# Changing a helical minibinder against an EthD domain protein

The target, an EthD domain-containing protein from Branchiibius: MHRITVVYEQPTSVDEFEEHYANTHVDLVKSLPGLRRFTTSHPRGLGGEKTPYFVAELWFDDEAALNAALTSPQMAAAGKDAATLPADMTMYLAEVVEQ

The starting 70-residue minibinder: DEDERILERAIKFARFMARAILEIIRRNGGNPDALALLAHFFIMLSMLVPEIREMVRRRRRRRRRRRRRR

The site on the target included a helical stretch from Glu63 to Thr84, a loop from Leu85 to Asp88, and strand residues Ile4 and Met89 to Leu93. All structures and outcomes here were computed, so experiments might show something different.

Each variant was compared with the parent sequence, the best design up to that point. Changed residues always belong to the binder, and the partners they touch belong to the target.

## Phe13 to Asn and Met44 to Phe

Phe13 in helix 1 became Asn, and Met44 in helix 2 became Phe. Neither had known partners, because the starting design could not be placed reliably on the target. Predicted binding was reduced. The variant also lacked a dependable pose, leaving no contacts to explain the result.

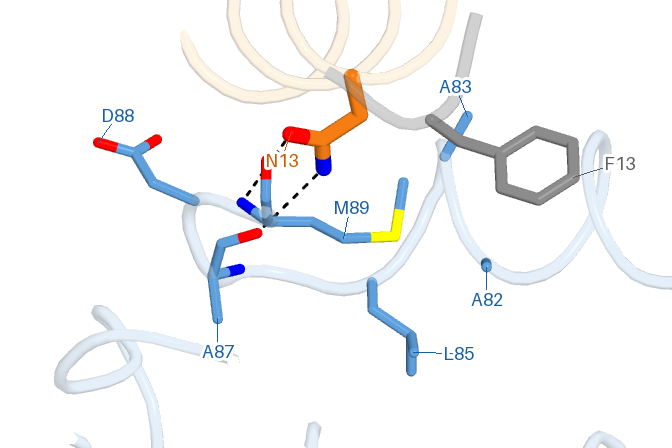
Phe13 to Asn near target Ala82, Leu85 and Met89, with the old binder laid onto the new pose, the old side chain gray, the new one orange and target residues blue. The close-ups each come from a single predicted structure, whose polar contacts are dashed; the text counts only contacts that most of the models share.

## Ile24 to Phe and Glu51 to Asp

Still without known contacts, Ile24 in helix 1 became Phe and Glu51 in helix 2 became Asp. The modelled interaction got stronger, and this variant became the parent sequence. A defined pose emerged, with Phe24 against target Glu63 and Asn67, and Asp51 grazing Lys80. The broad ring may have helped seat the helix, though neither change was tested alone.

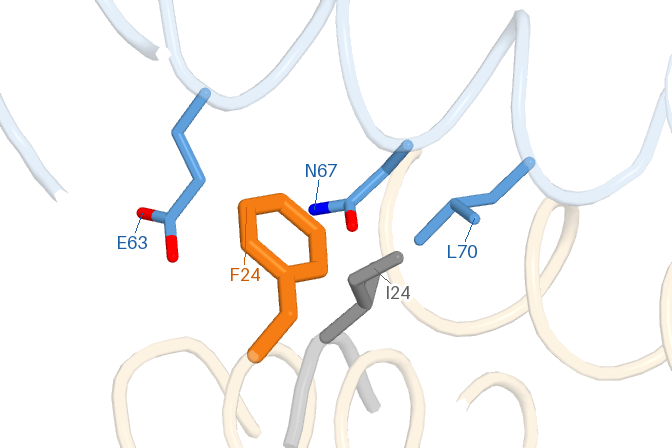
Ile24 to Phe beside target Glu63, Asn67 and Leu70.

## Phe13 to Leu and Phe24 to Gln

Phe13, which lay against target Met75, Gly79 and Met91, became Leu, while Phe24 beside Glu63 and Asn67 became Gln. The result was a large predicted loss, and the pose became uncertain. Glycine leaves room on a helix surface for a flat ring, a space that Leu13 may have filled poorly, but Gln24 could also have contributed.

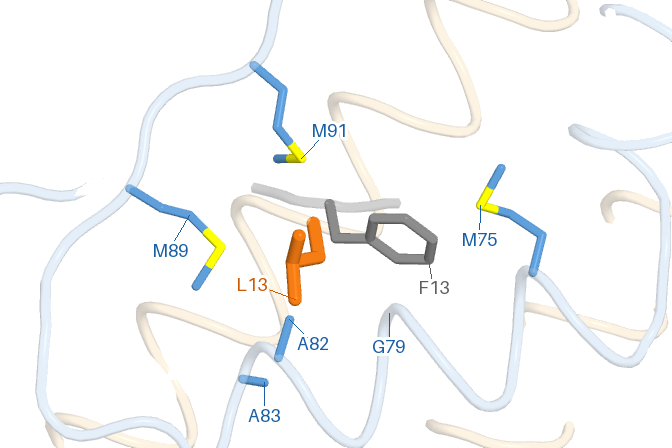
Phe13 to Leu among target Met75, Gly79 and Met91.

## Arg9 to Phe and Phe16 to Leu

Arg9 became Phe and Phe16 became Leu. Arg9 had hydrogen-bonded to the backbone of target Ala83, Leu85 and Ala87 and formed a salt bridge with Asp88. Phe16 had rested on Ile4, Leu70 and Met91 to Leu93.

Predicted affinity was much lower, with no reliable placement. A Phe side chain cannot donate those hydrogen bonds, and Leu offers less surface than a ring, so either change could have removed an anchor.

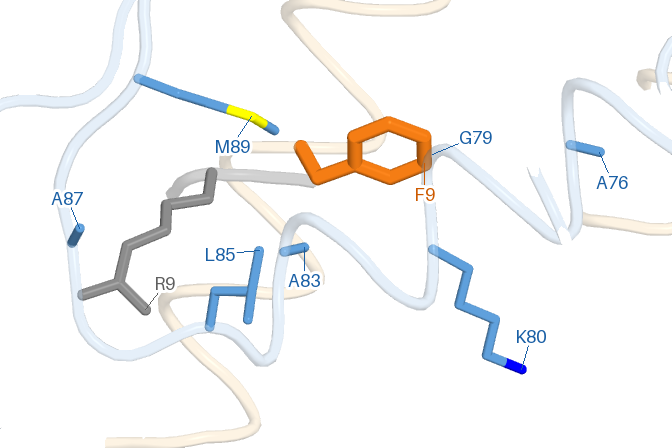
Arg9 to Phe near target Ala83, Leu85 and Ala87.

## Phe24 to Arg and Leu48 to Tyr

Phe24, next to target Glu63 and Asn67, became Arg. In helix 2, Leu48 had touched Ala76 and became Tyr. Predicted binding improved, and both changes were carried forward.

Arg24 formed a salt bridge with Glu63 and leaned on Leu66, while Tyr48 reached Lys80 as well as Ala76. The binder's Arg27 also paired with target Glu95. Charge matching and wider coverage by the ring probably outweighed the contacts lost at binder Ile21 and Leu37.

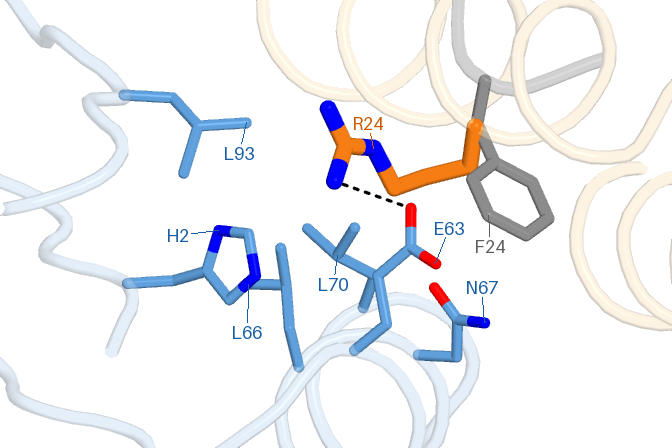
Phe24 to Arg beside target Glu63, Leu66 and Asn67.

## Ile21 to Gln and Met44 to Leu

Ile21, in contact with target Leu70, became Gln, and Met44, in contact with Ala76, became Leu. The modelled interface deteriorated sharply. Gln21 only brushed Asn67, Leu70 and Thr71, and Leu44 left Ala76 for a faint contact with Thr71. A polar amide and a shorter, branched side chain likely covered this surface less well.

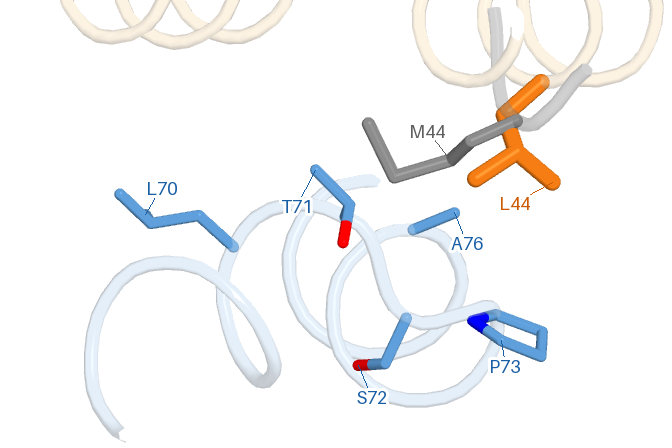
Met44 to Leu near target Thr71 and Ala76.

## Phe16 to Tyr and Tyr48 to His

Phe16, seated on target Ile4 and Met91 to Leu93, became Tyr. Tyr48, spanning Ala76 and Lys80, became His. Predicted binding fell steeply. Tyr16 shifted to Thr90 and Met91, and His48 kept Ala76 but lost Lys80, as did binder Asp51. Either the displaced ring at 16 or the smaller ring at 48 could have been responsible.

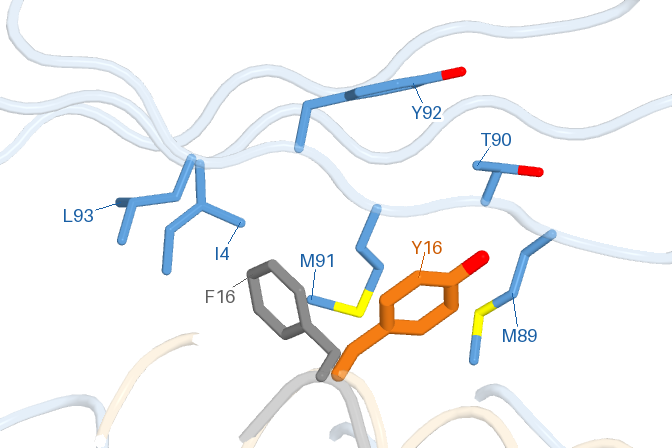
Phe16 to Tyr beside target Ile4, Thr90 and Met91.

## Arg5 to Glu and Ala10 to Lys

Early in helix 1, Arg5 became Glu and Ala10 became Lys. They had only skimmed target Asp88 and Ala83, respectively. The modelled interaction got weaker. Glu5 found no lasting partner, and Lys10 lay against Lys80 and Ala83, while binder Ile6 lost Ala83. Each change brought a charge toward a like charge on the target, which may explain the loss.

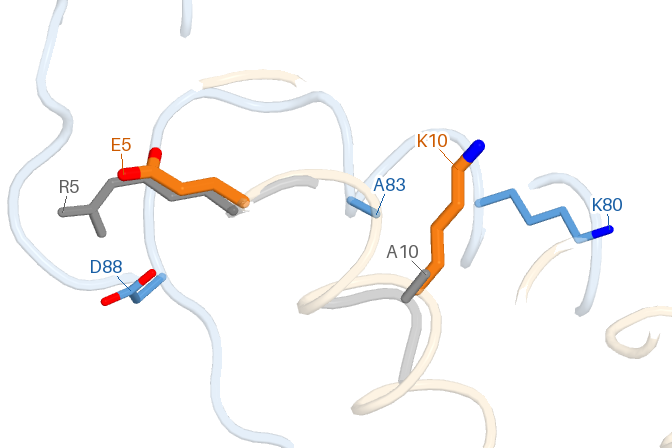
Ala10 to Lys and Arg5 to Glu near target Lys80, Ala83 and Asp88.

## Arg9 to Lys and Arg27 to Glu

Arg9, which held the target loop's backbone and Asp88, became Lys. Arg27, salt-bridged to Glu63 and Glu95, became Glu. Predicted affinity was lower. Lys9 preserved the backbone hydrogen bonds but not the bridge to Asp88, and Glu27 put a negative charge near Glu63. Lost charge pairing at either end of the helix was the likely cost.

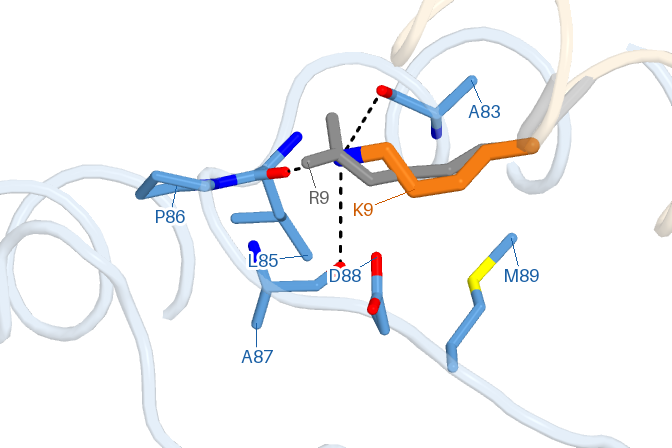
Arg9 to Lys at the target loop from Leu85 to Asp88.

## Arg9 to Met and Phe13 to Ile

Arg9 at the target loop became Met, and Phe13 over Met75, Gly79 and Met91 became Ile. A large predicted loss followed, and the binder no longer had a trustworthy pose. Met has length but no charge or hydrogen-bond donor, and Ile lacks a flat face, so both sets of contacts may have suffered.

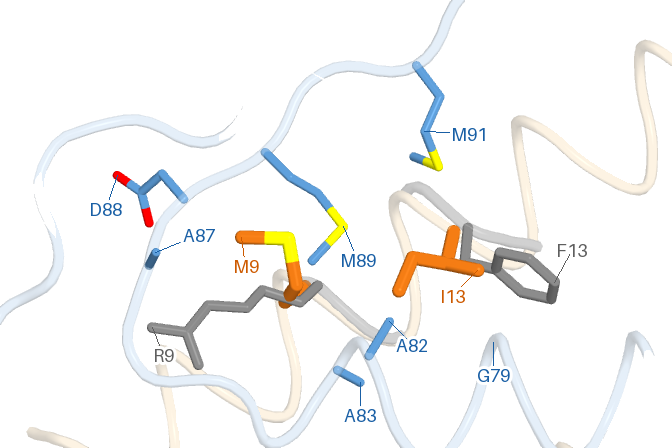
Arg9 to Met and Phe13 to Ile near target Gly79, Ala83, Asp88 and Met91.

## Met17 to Leu and His40 to Gln

Met17 in helix 1, touching target Leu70 and Met75, became Leu. His40 in helix 2, touching Thr71, became Gln. The modelled interface improved, making this the new parent sequence.

Leu17 kept Met75, and Gln40 added a hydrogen bond to Thr71. Binder Leu37 and Met44 also met Thr71, and Lys12 hydrogen-bonded to Thr90. A flexible amide suits a threonine hydroxyl and may have drawn helix 2 closer, though Leu17 could share the credit.

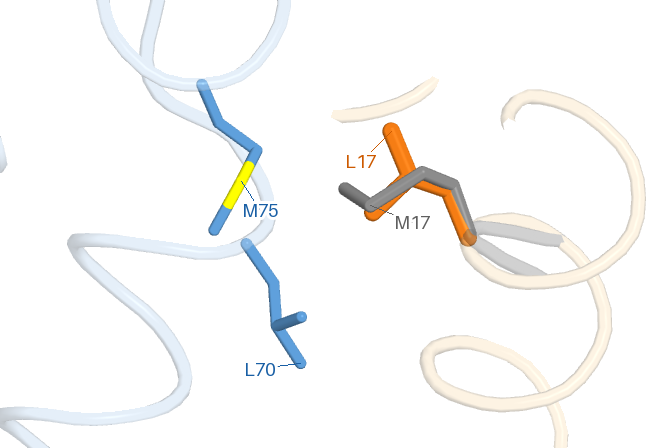
Met17 to Leu beside target Leu70 and Met75.

## Ile6 to Phe, Ala10 to Ser, Leu17 to Ala and Asp51 to Gly

Ile6 and Ala10, both by target Ala83, became Phe and Ser. Leu17 on Met75 became Ala, and Asp51 on Lys80 became Gly. Predicted binding was greatly reduced, and no dependable pose remained. Crowding at 6, lost nonpolar surface at 17 and a helix loosened by glycine were all plausible causes.

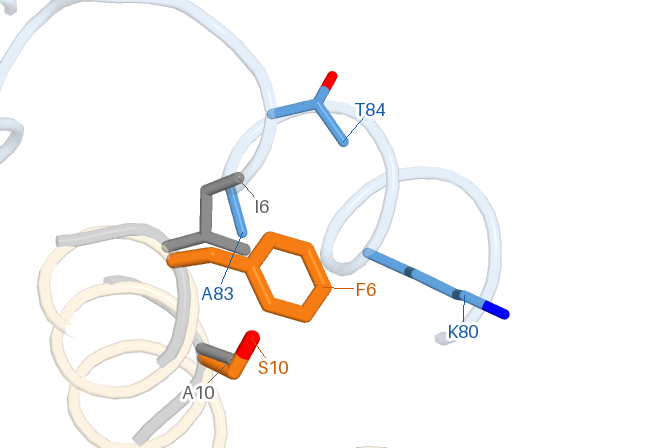
Ile6 to Phe and Ala10 to Ser near target Lys80, Ala83 and Thr84.

## Phe16 to Tyr and Asp51 to Glu

Phe16, on target Ile4 and Met91 to Leu93, again became Tyr, while Asp51 beside Lys80 became Glu. Predicted binding was essentially unchanged, and the parent sequence was kept. Tyr16 again moved to Thr90 and Met91, and Glu51 met Lys80 only lightly. This tolerance suggested that His48 had caused much of the earlier loss with Tyr16, although the parent sequences differed.

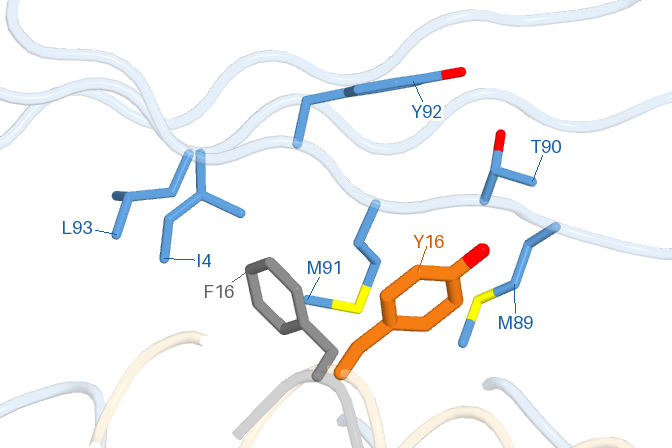
Phe16 to Tyr beside target strand residues Ile4 and Met89 to Leu93.

## Leu22 to Val and Arg24 to Val

Leu22, which had no consistent target partner, became Val. So did Arg24, which had touched Leu66 and formed a salt bridge with Glu63. There was a predicted gain, and both changes were retained.

Val22 stayed out of contact, and Val24 only grazed Glu63 and Asn67. Elsewhere, binder Ile6 gained Thr84, Ile21 gained Thr71, and Leu17 traded Met75 for Leu70. The contacts did not clearly explain the gain, but the salt bridge appeared dispensable.

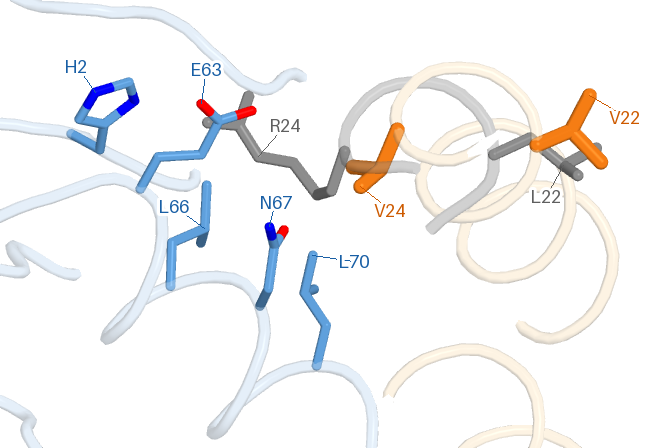
Arg24 to Val and Leu22 to Val, shown with target Glu63, Leu66 and Asn67.

## Ala20 to Pro and Ile52 to Phe

Ala20, lightly touching target Leu70 and Leu93, became Pro, and Ile52 against Lys80 became Phe. The modelled interaction got far weaker, and the placement became unreliable. Proline interrupts helical hydrogen bonding and probably distorted helix 1, though the bulk of Phe52 may also have mattered.

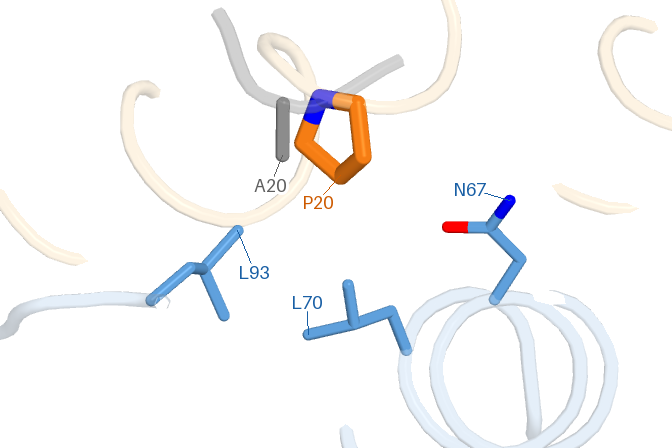
Ala20 to Pro near target Asn67, Leu70 and Leu93.

## Val24 to Arg, Ile25 to Val, Asp33 to Glu and Ile43 to Arg

Val24, in slight contact with target Glu63 and Asn67, returned to Arg. Ile25 became Val, and in helix 2 Asp33 became Glu and Ile43 became Arg; none of these three had a steady partner. Predicted affinity was higher, and the variant became the parent sequence.

Arg24 regained Glu63 and Leu66 and added a hydrogen bond to Asn67, while binder Phe16 recovered Ile4. As the only changed residue in steady contact, Arg24 was a plausible contributor, but the others could have acted through the binder's fold.

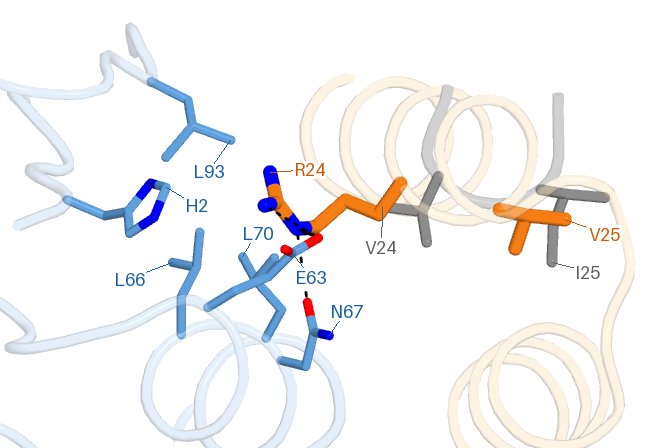
Val24 to Arg and Ile25 to Val, shown with target Glu63, Leu66 and Asn67.

## What the predictions favored

That last variant was the best overall, with a confidently modelled interface and far better predicted binding than the start: DEDERILERAIKFARFLARAIVERVRRNGGNPEALALLAQFFRMLSMYVPDIREMVRRRRRRRRRRRRRR

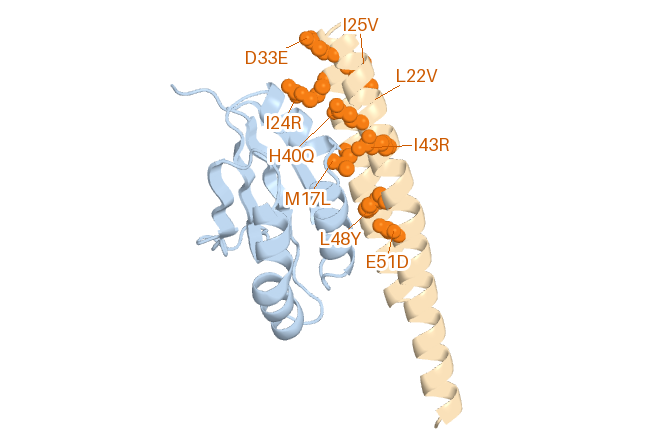
The final complex, with the target pale blue, the binder pale orange and side chains that differ from the start as orange spheres.

Along helix 1, the predictions favored Arg9 for the target's loop backbone and Asp88, with Lys12 hydrogen-bonding to Met89 and Thr90. The nonpolar center suited Phe13 over Met75, Gly79 and Met91, and an aromatic ring at 16, Phe or Tyr, against the strand. Aliphatic Ile6, Leu17 and Ile21 extended this face. Position 24 was more permissive, with Arg matching Glu63 and Asn67 in the best design.

Along helix 2, they favored Leu37, a hydrogen-bonding Gln40 and a long, flexible Met44 around target Thr71. A large ring, Tyr48, covered Ala76 and Lys80, with Asp51, Ile52 and Met55 also meeting that lysine.

The predictions argued against nonpolar residues at 9, nonaromatic ones at 13, a polar residue at 21, His at 48 and proline within helix 1. They also disfavored like charges near target Glu63, Lys80 and Asp88. Because changes always came in groups, each of these preferences remains an inference.